Mutating a minibinder against a carrier domain-containing protein

Target, a carrier domain-containing protein: MSEQPTRHQLSDWLREFIGVHLDVPAEEVALDLPLGSLGVDSATTLVLAADLTALLRREIRPAEIFEHPSIEKLAAHLTSPVTQEAAA

Starting binder: SRYRRLMLRLVRLLEEYLPEEEINELKRRVDEAKGYSEEELKKEKDKIAARYEEVMAEARRRRAAAQ

Modelled complex:
């Protein structure tokens, strides 16, 4: 499966997701701040986990998001070779 | 409001797990919430999110038990 997003593509996707939920342009969404500091609450994290599961075609649980709690950390984690091979 | 949009997303995710009559009831609750204050919307959103977590926890238990 060569259709998995790159880290940059996933970071852009996450900015778009959060921008929609905060009603701000994606380019205004900080990559290095904790998602909670951006205003992402637990219910939004549930939807994010579900949307990431569909995008990546493997189960992404909210705990994984909490463990990597900024866009840049989460995108790096989700696209790492160890993480991608575990999903295979 | 963003809370109402979040509620609709959660209900859509629940469609594959819950019977149609329960989904229709949730959709009615979200529609009735159009007139709610932001505080009331936040509370209703939390109730739907709690239902989603309950349903997902049960689905995970059933998958584990089937293995």
């Amino acid at each position: 499966m060569s259709e998995q997003p790159t880290r940059h593509q996933l970071s852009d996707w996450l900015r778009e997701f959060i921008g929609v939920h905060l009603d701000v342009p994606a380019e205004e969404v900080a990559l290095d701040l904790p998602l909670g500091s951006l205003g992402v609450d637990s219910a939004t994290t549930l939807v994010l986990a579900a949307d990431l599961t569909a995008l990546l075609r493997r189960e992404i649980r909210p705990a994984e998001i909490f463990e990597h709690p900024s866009i840049e950390k989460l995108a790096a984690h989700l696209t790492s070779p160890v993480t991608q091979e575990a999903a295979a | 409001s963003r809370y109402r949009r979040l509620m609709l997303r959660l209900v859509r995710l629940l469609e594959e797990y819950l019977p149609e009559e329960e989904i229709n009831e949730l959709k009615r609750r979200v529609d009735e919430a159009k007139g709610y204050s932001e505080e009331e919307l936040k509370k209703e959103k939390d109730k739907i999110a709690a239902r989603y977590e309950e349903v997902m926890a049960e689905a995970r238990r059933r998958r584990a038990a089937a293995q």

All structures and mutation effects here come from computer prediction, not from measurement.

1. Problem: With the starting binder as the reference, what happens on changing its Arg5 to His and Asp31 to Glu? Solution: Predicted binding is reduced. Arg5, in the first helix, forms a salt bridge with target Asp23 and a hydrogen bond to the backbone of target Val20, while His5 holds no lasting contact. Position 31 stays off the interface, so the lost arginine contacts are the likelier cause.

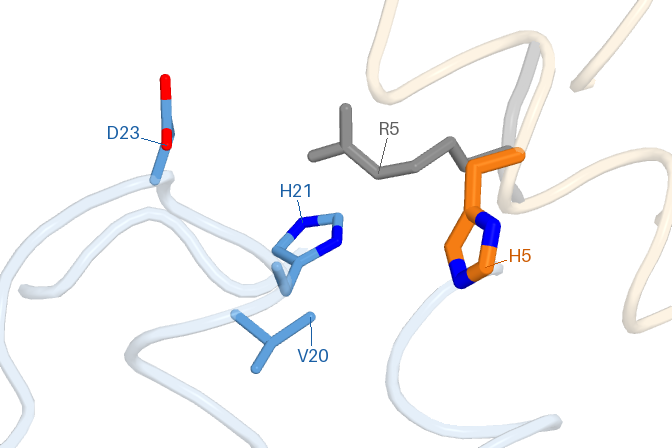
Arg5 to His near target Val20, His21 and Asp23, with the old side chain gray, the new one orange and target residues blue. Here and below, any dashes link polar atoms that lie close in one sampled model; a bond that most other predictions lack is treated as absent in the text.

2. Problem: How does the binder respond to Arg2 to Met with Arg9 to Tyr? Solution: Predicted binding is greatly reduced, and no reliable pose emerges. Arg2 only grazes the target, but Arg9 rests against target Val47 and pairs with target Asp51. Tyrosine cannot supply that charge, which may contribute.

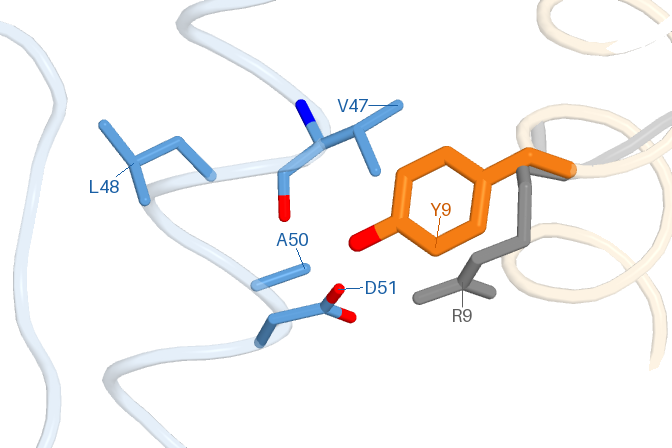
Arg9 to Tyr, overlaid on the reference pose, near target Val47 and Asp51.

3. Problem: What follows from Arg5 to His with Leu6 to Val? Solution: Predicted binding is improved, and this mutant becomes the reference. His5 now packs against target His21 and hydrogen-bonds to it. Val6 keeps leucine's contacts with target Ala43 and Thr44 but gives up target Val47. Since His5 finds no partner in mutant 1, the smaller valine may let the first helix settle differently, though neither mutation is tested alone.

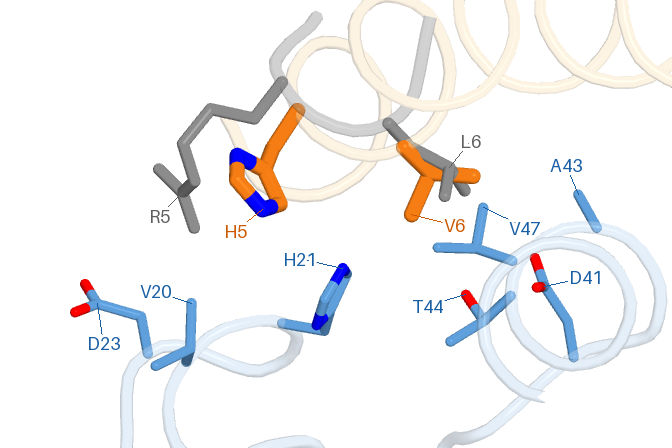
Leu6 to Val and Arg5 to His near target His21, Ala43, Thr44 and Val47.

4. Problem: What is the effect of Glu32 to Arg, Ala49 to Gly and Arg63 to Phe? Solution: The mutant has sharply reduced predicted binding and no dependable placement. In the third helix, it removes the Ala49 methyl group that meets target Ala43 and the Arg63 charge that pairs with target Glu59. Either could matter, whereas Glu32 has no regular target partner.

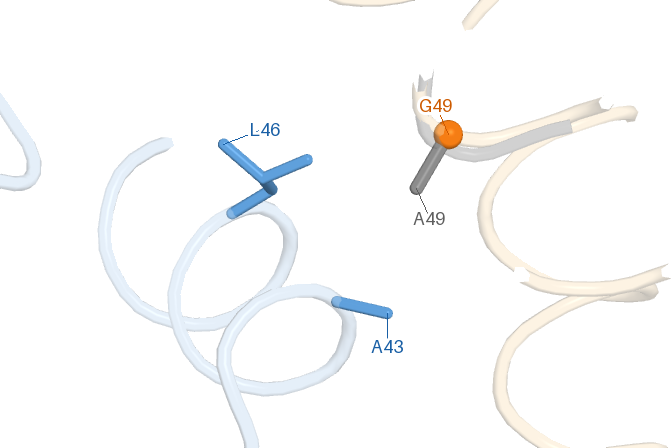
Ala49 to Gly, overlaid on the reference pose, near target Ala43 and Leu46.

5. Problem: How do Val6 to Phe, Ala49 to Leu and Arg63 to Glu fare together? Solution: They leave predicted binding much reduced and the pose uncertain. Val6 and Ala49 both lie against target Ala43, so enlarging them may crowd the helices apart. Glu63 also puts a negative charge where arginine pairs with target Glu59.

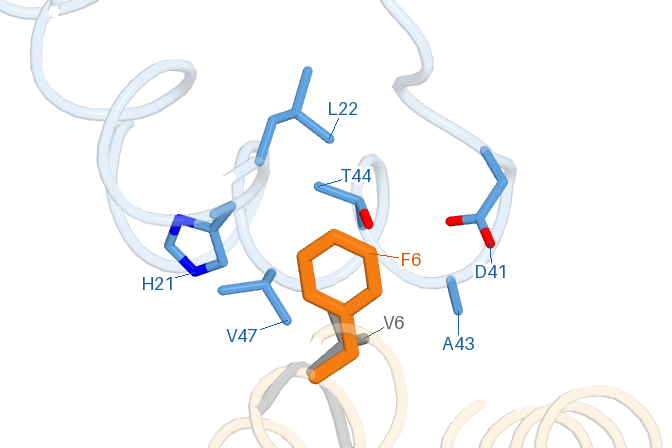
Val6 to Phe, overlaid on the reference pose, near target Ala43, Thr44 and Val47.

6. Problem: What comes of Asp31 to Glu with Ala49 to Gly? Solution: Predicted binding is reduced. Gly49 loses target Ala43 and only brushes target Leu46, although binder Arg2 gains packing against target Leu22. Glu31 remains away from the interface. Glycine plausibly costs both a close fit and helix stability.

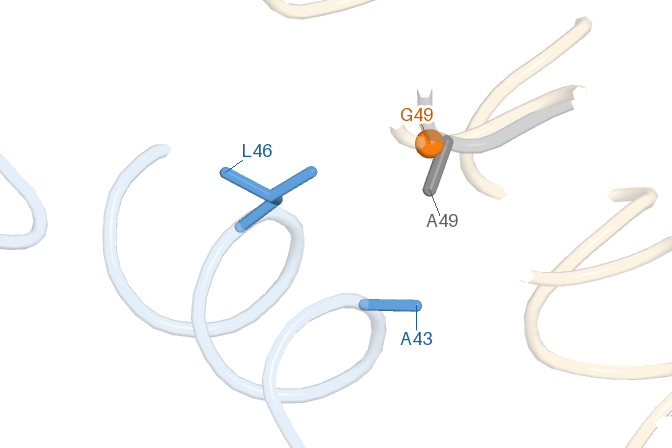
Ala49 to Gly beside target Ala43 and Leu46.

7. Problem: What if Ala49 to Gly is paired with Ala66 to Ser? Solution: Here predicted binding is greatly reduced. Gly49 again trades target Ala43 for a glancing contact with target Leu46, strengthening the case for alanine. Neither residue at 66 engages the target, so the contacts do not explain why the drop exceeds that of mutant 6.

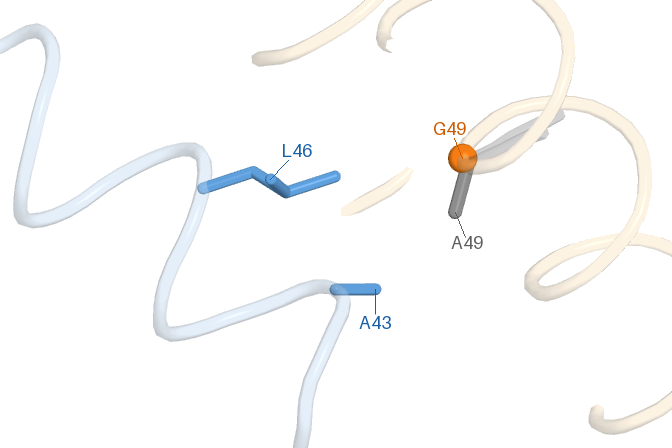
Ala49 to Gly with target Ala43 and Leu46.

8. Problem: What do Arg9 to Ser and Ala50 to Glu do? Solution: Predicted binding is essentially unchanged, and the reference stays. Ser9 retains the hydrogen bond to target His21 and the packing against target Val47 that Arg9 makes in the reference. Its salt bridge is gone, but binder Arg12 takes over target Asp51, probably compensating. Binder Arg2 and Val6 gain contacts with target Leu22 and His21, respectively, while binder position 50 has no partner before or after.

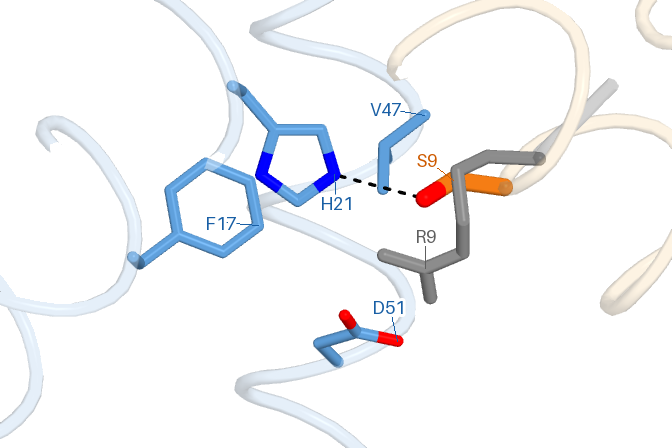
Arg9 to Ser near target His21, Val47 and Asp51.

9. Problem: What results from Leu10 to Phe with Ala49 to Met? Solution: Predicted binding is strongly reduced, with no trustworthy pose. Leu10 sits against target Val47, and Ala49 against target Ala43. Both replacements remain hydrophobic, so excess bulk or unsuitable shape is the likely difficulty.

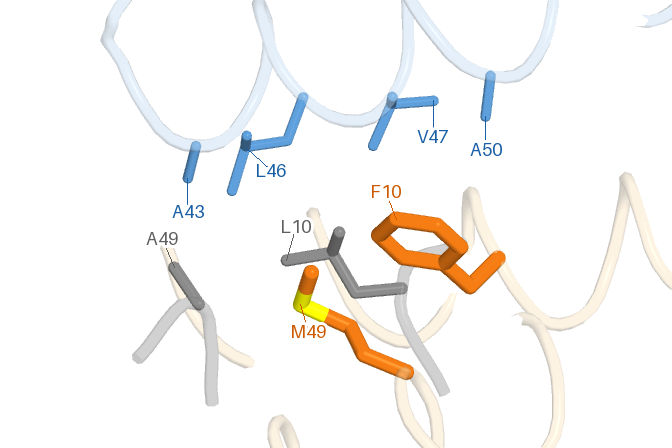
Leu10 to Phe and Ala49 to Met near target Ala43, Leu46 and Val47.

10. Problem: How does the binder take Arg9 to Thr, Ala49 to Trp and Arg63 to Ser? Solution: Predicted binding is far reduced, and the binder cannot be placed with confidence. The charges facing target Asp51 and Glu59 both go. Since serine is tolerated at 9 in mutant 8, a stronger suspect is the large tryptophan where alanine meets target Ala43.

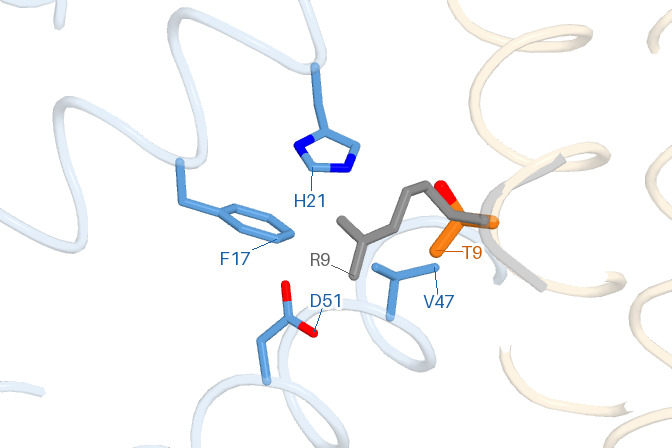
Arg9 to Thr, overlaid on the reference pose, near target His21, Val47 and Asp51.

11. Problem: What is predicted for Arg9 to Ser, Lys45 to Phe and Lys47 to Glu? Solution: Binding is predicted to be greatly reduced, and the pose is unresolved. Lys45 lies along target Asp41 and Ala43 and forms a salt bridge with the aspartate, which phenylalanine cannot do. That loss is the likeliest cause, as Ser9 is tolerated in mutant 8 and Lys47 holds no target contact.

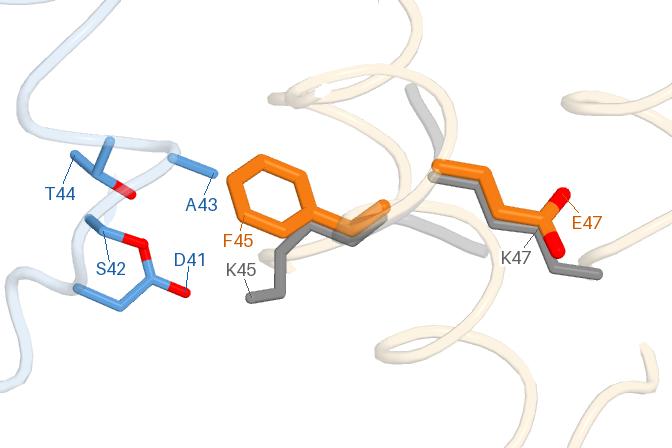
Lys45 to Phe and Lys47 to Glu, overlaid on the reference pose, with target Asp41 and Ala43.

12. Problem: Where do Tyr52 to Asp and Arg63 to Gln lead? Solution: They give heavily reduced predicted binding and no convincing pose. Tyr52 covers target Leu46, a hydrophobic surface poorly suited to a short, charged aspartate. Gln63 also forfeits the salt bridge to target Glu59, so the two effects cannot be separated.

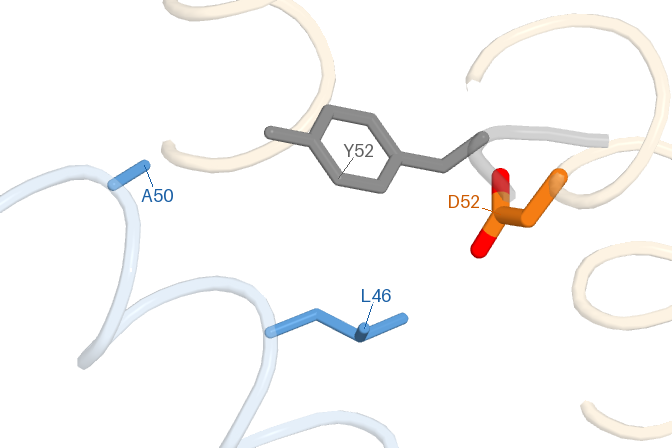
Tyr52 to Asp, overlaid on the reference pose, near target Leu46 and Ala50.

13. Problem: What happens with Val6 to Glu, Lys45 to Arg and Arg60 to Phe? Solution: Predicted binding is sharply reduced, leaving the placement in doubt. Glu6 may bury a charge where valine meets target Ala43 and Thr44, and Phe60 cannot keep arginine's salt bridge to target Glu59. Arg45 preserves the charge facing target Asp41, but its own effect is unknown.

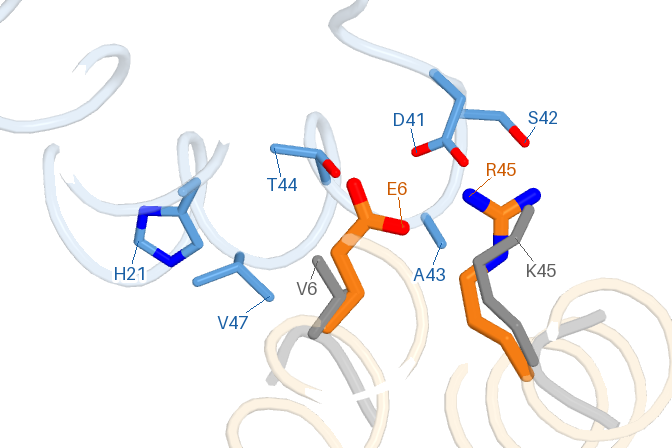
Lys45 to Arg and Val6 to Glu, overlaid on the reference pose, near target Asp41, Ala43 and Thr44.

14. Problem: What is the outcome of Arg9 to Leu with Glu53 to Ala? Solution: Predicted binding is greatly reduced, and the binder adopts another pose. Leu9 leaves target His21, Val47 and Asp51 for target Trp13 and Leu55. Position 53 leaves target Leu46 and just skims target Val20. Losing the polar contacts at 9 and the longer side chain at 53 may undo the original fit.

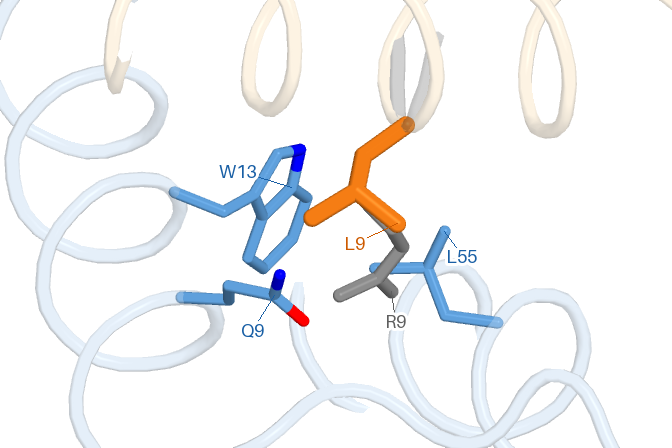
Arg9 to Leu, with the earlier binder overlaid on the new pose, near target Trp13 and Leu55.

15. Problem: How do Tyr3 to His, Glu32 to Arg and Lys47 to Gln affect the binder? Solution: Predicted binding is improved, making this mutant the reference. Tyr3 only grazes target Asp41, and none of the new residues holds a lasting target contact. The contacts therefore do not explain the gain, and no single mutation can be credited.

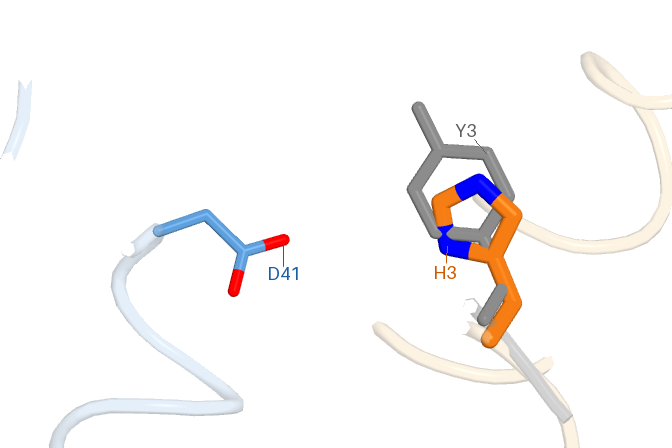
Tyr3 to His with target Asp41.

16. Problem: What follows from Arg9 to Met, Lys45 to Tyr and Arg60 to Trp? Solution: Predicted binding is much reduced, with no reliable pose. The mutations remove the positive partners of target Asp51, Asp41 and Glu59. Trp60 would relieve the like-charge approach to target Arg61, but any benefit appears to be outweighed.

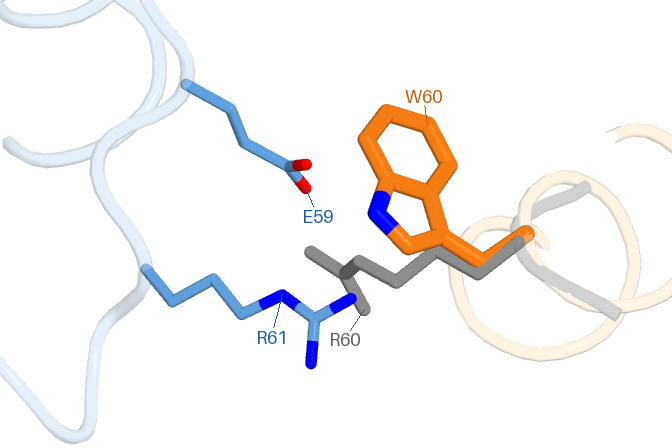
Arg60 to Trp, overlaid on the reference pose, near target Glu59 and Arg61.

The best design is mutant 15, whose predicted binding is greatly improved over the start and whose interface is modelled with confidence. It carries Tyr3 to His, Arg5 to His, Leu6 to Val, Glu32 to Arg and Lys47 to Gln.

Final binder: SRHRHVMLRLVRLLEEYLPEEEINELKRRVDRAKGYSEEELKKEKDQIAARYEEVMAEARRRRAAAQ

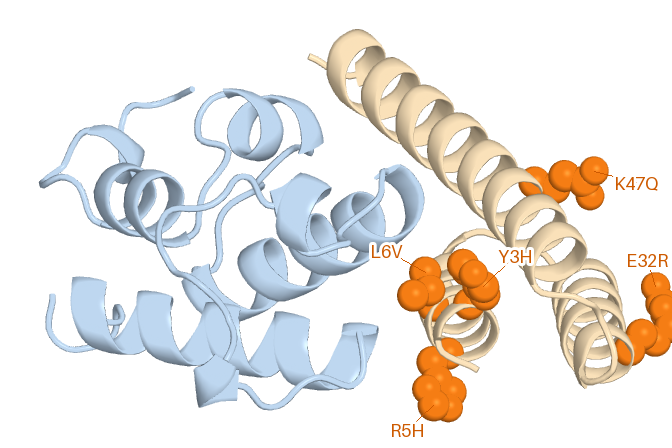
The final complex, with the target pale blue, the binder pale orange and side chains that differ from the start as orange spheres.

The predictions favor close, mostly hydrophobic packing against the target's helical patch of Ala43, Thr44, Leu46, Val47 and Ala50. On the binder's first helix, this means a compact valine at 6 and leucines at 10 and 13. On the third, it means alanine at 49, with Tyr52 and the long Glu53 side chain against target Leu46. Binder Arg2 adds packing against target Leu22, whereas the His5 contact does not persist in the final model.

Around this patch, the predictions favor positive binder residues: Lys45 for target Asp41, Arg60 for target Glu59 and Arg9 for target Asp51. Arg9 also hydrogen-bonds to target His21, and serine can serve there when binder Arg12 supplies the salt bridge.

They disfavor glycine or larger residues at binder position 49, aromatic bulk at 6 or 10, acids at 6 or 52, and aromatic replacements for the salt-bridging residues. Because every mutant combines mutations, these preferences remain inferences, with alanine at 49 the most often supported.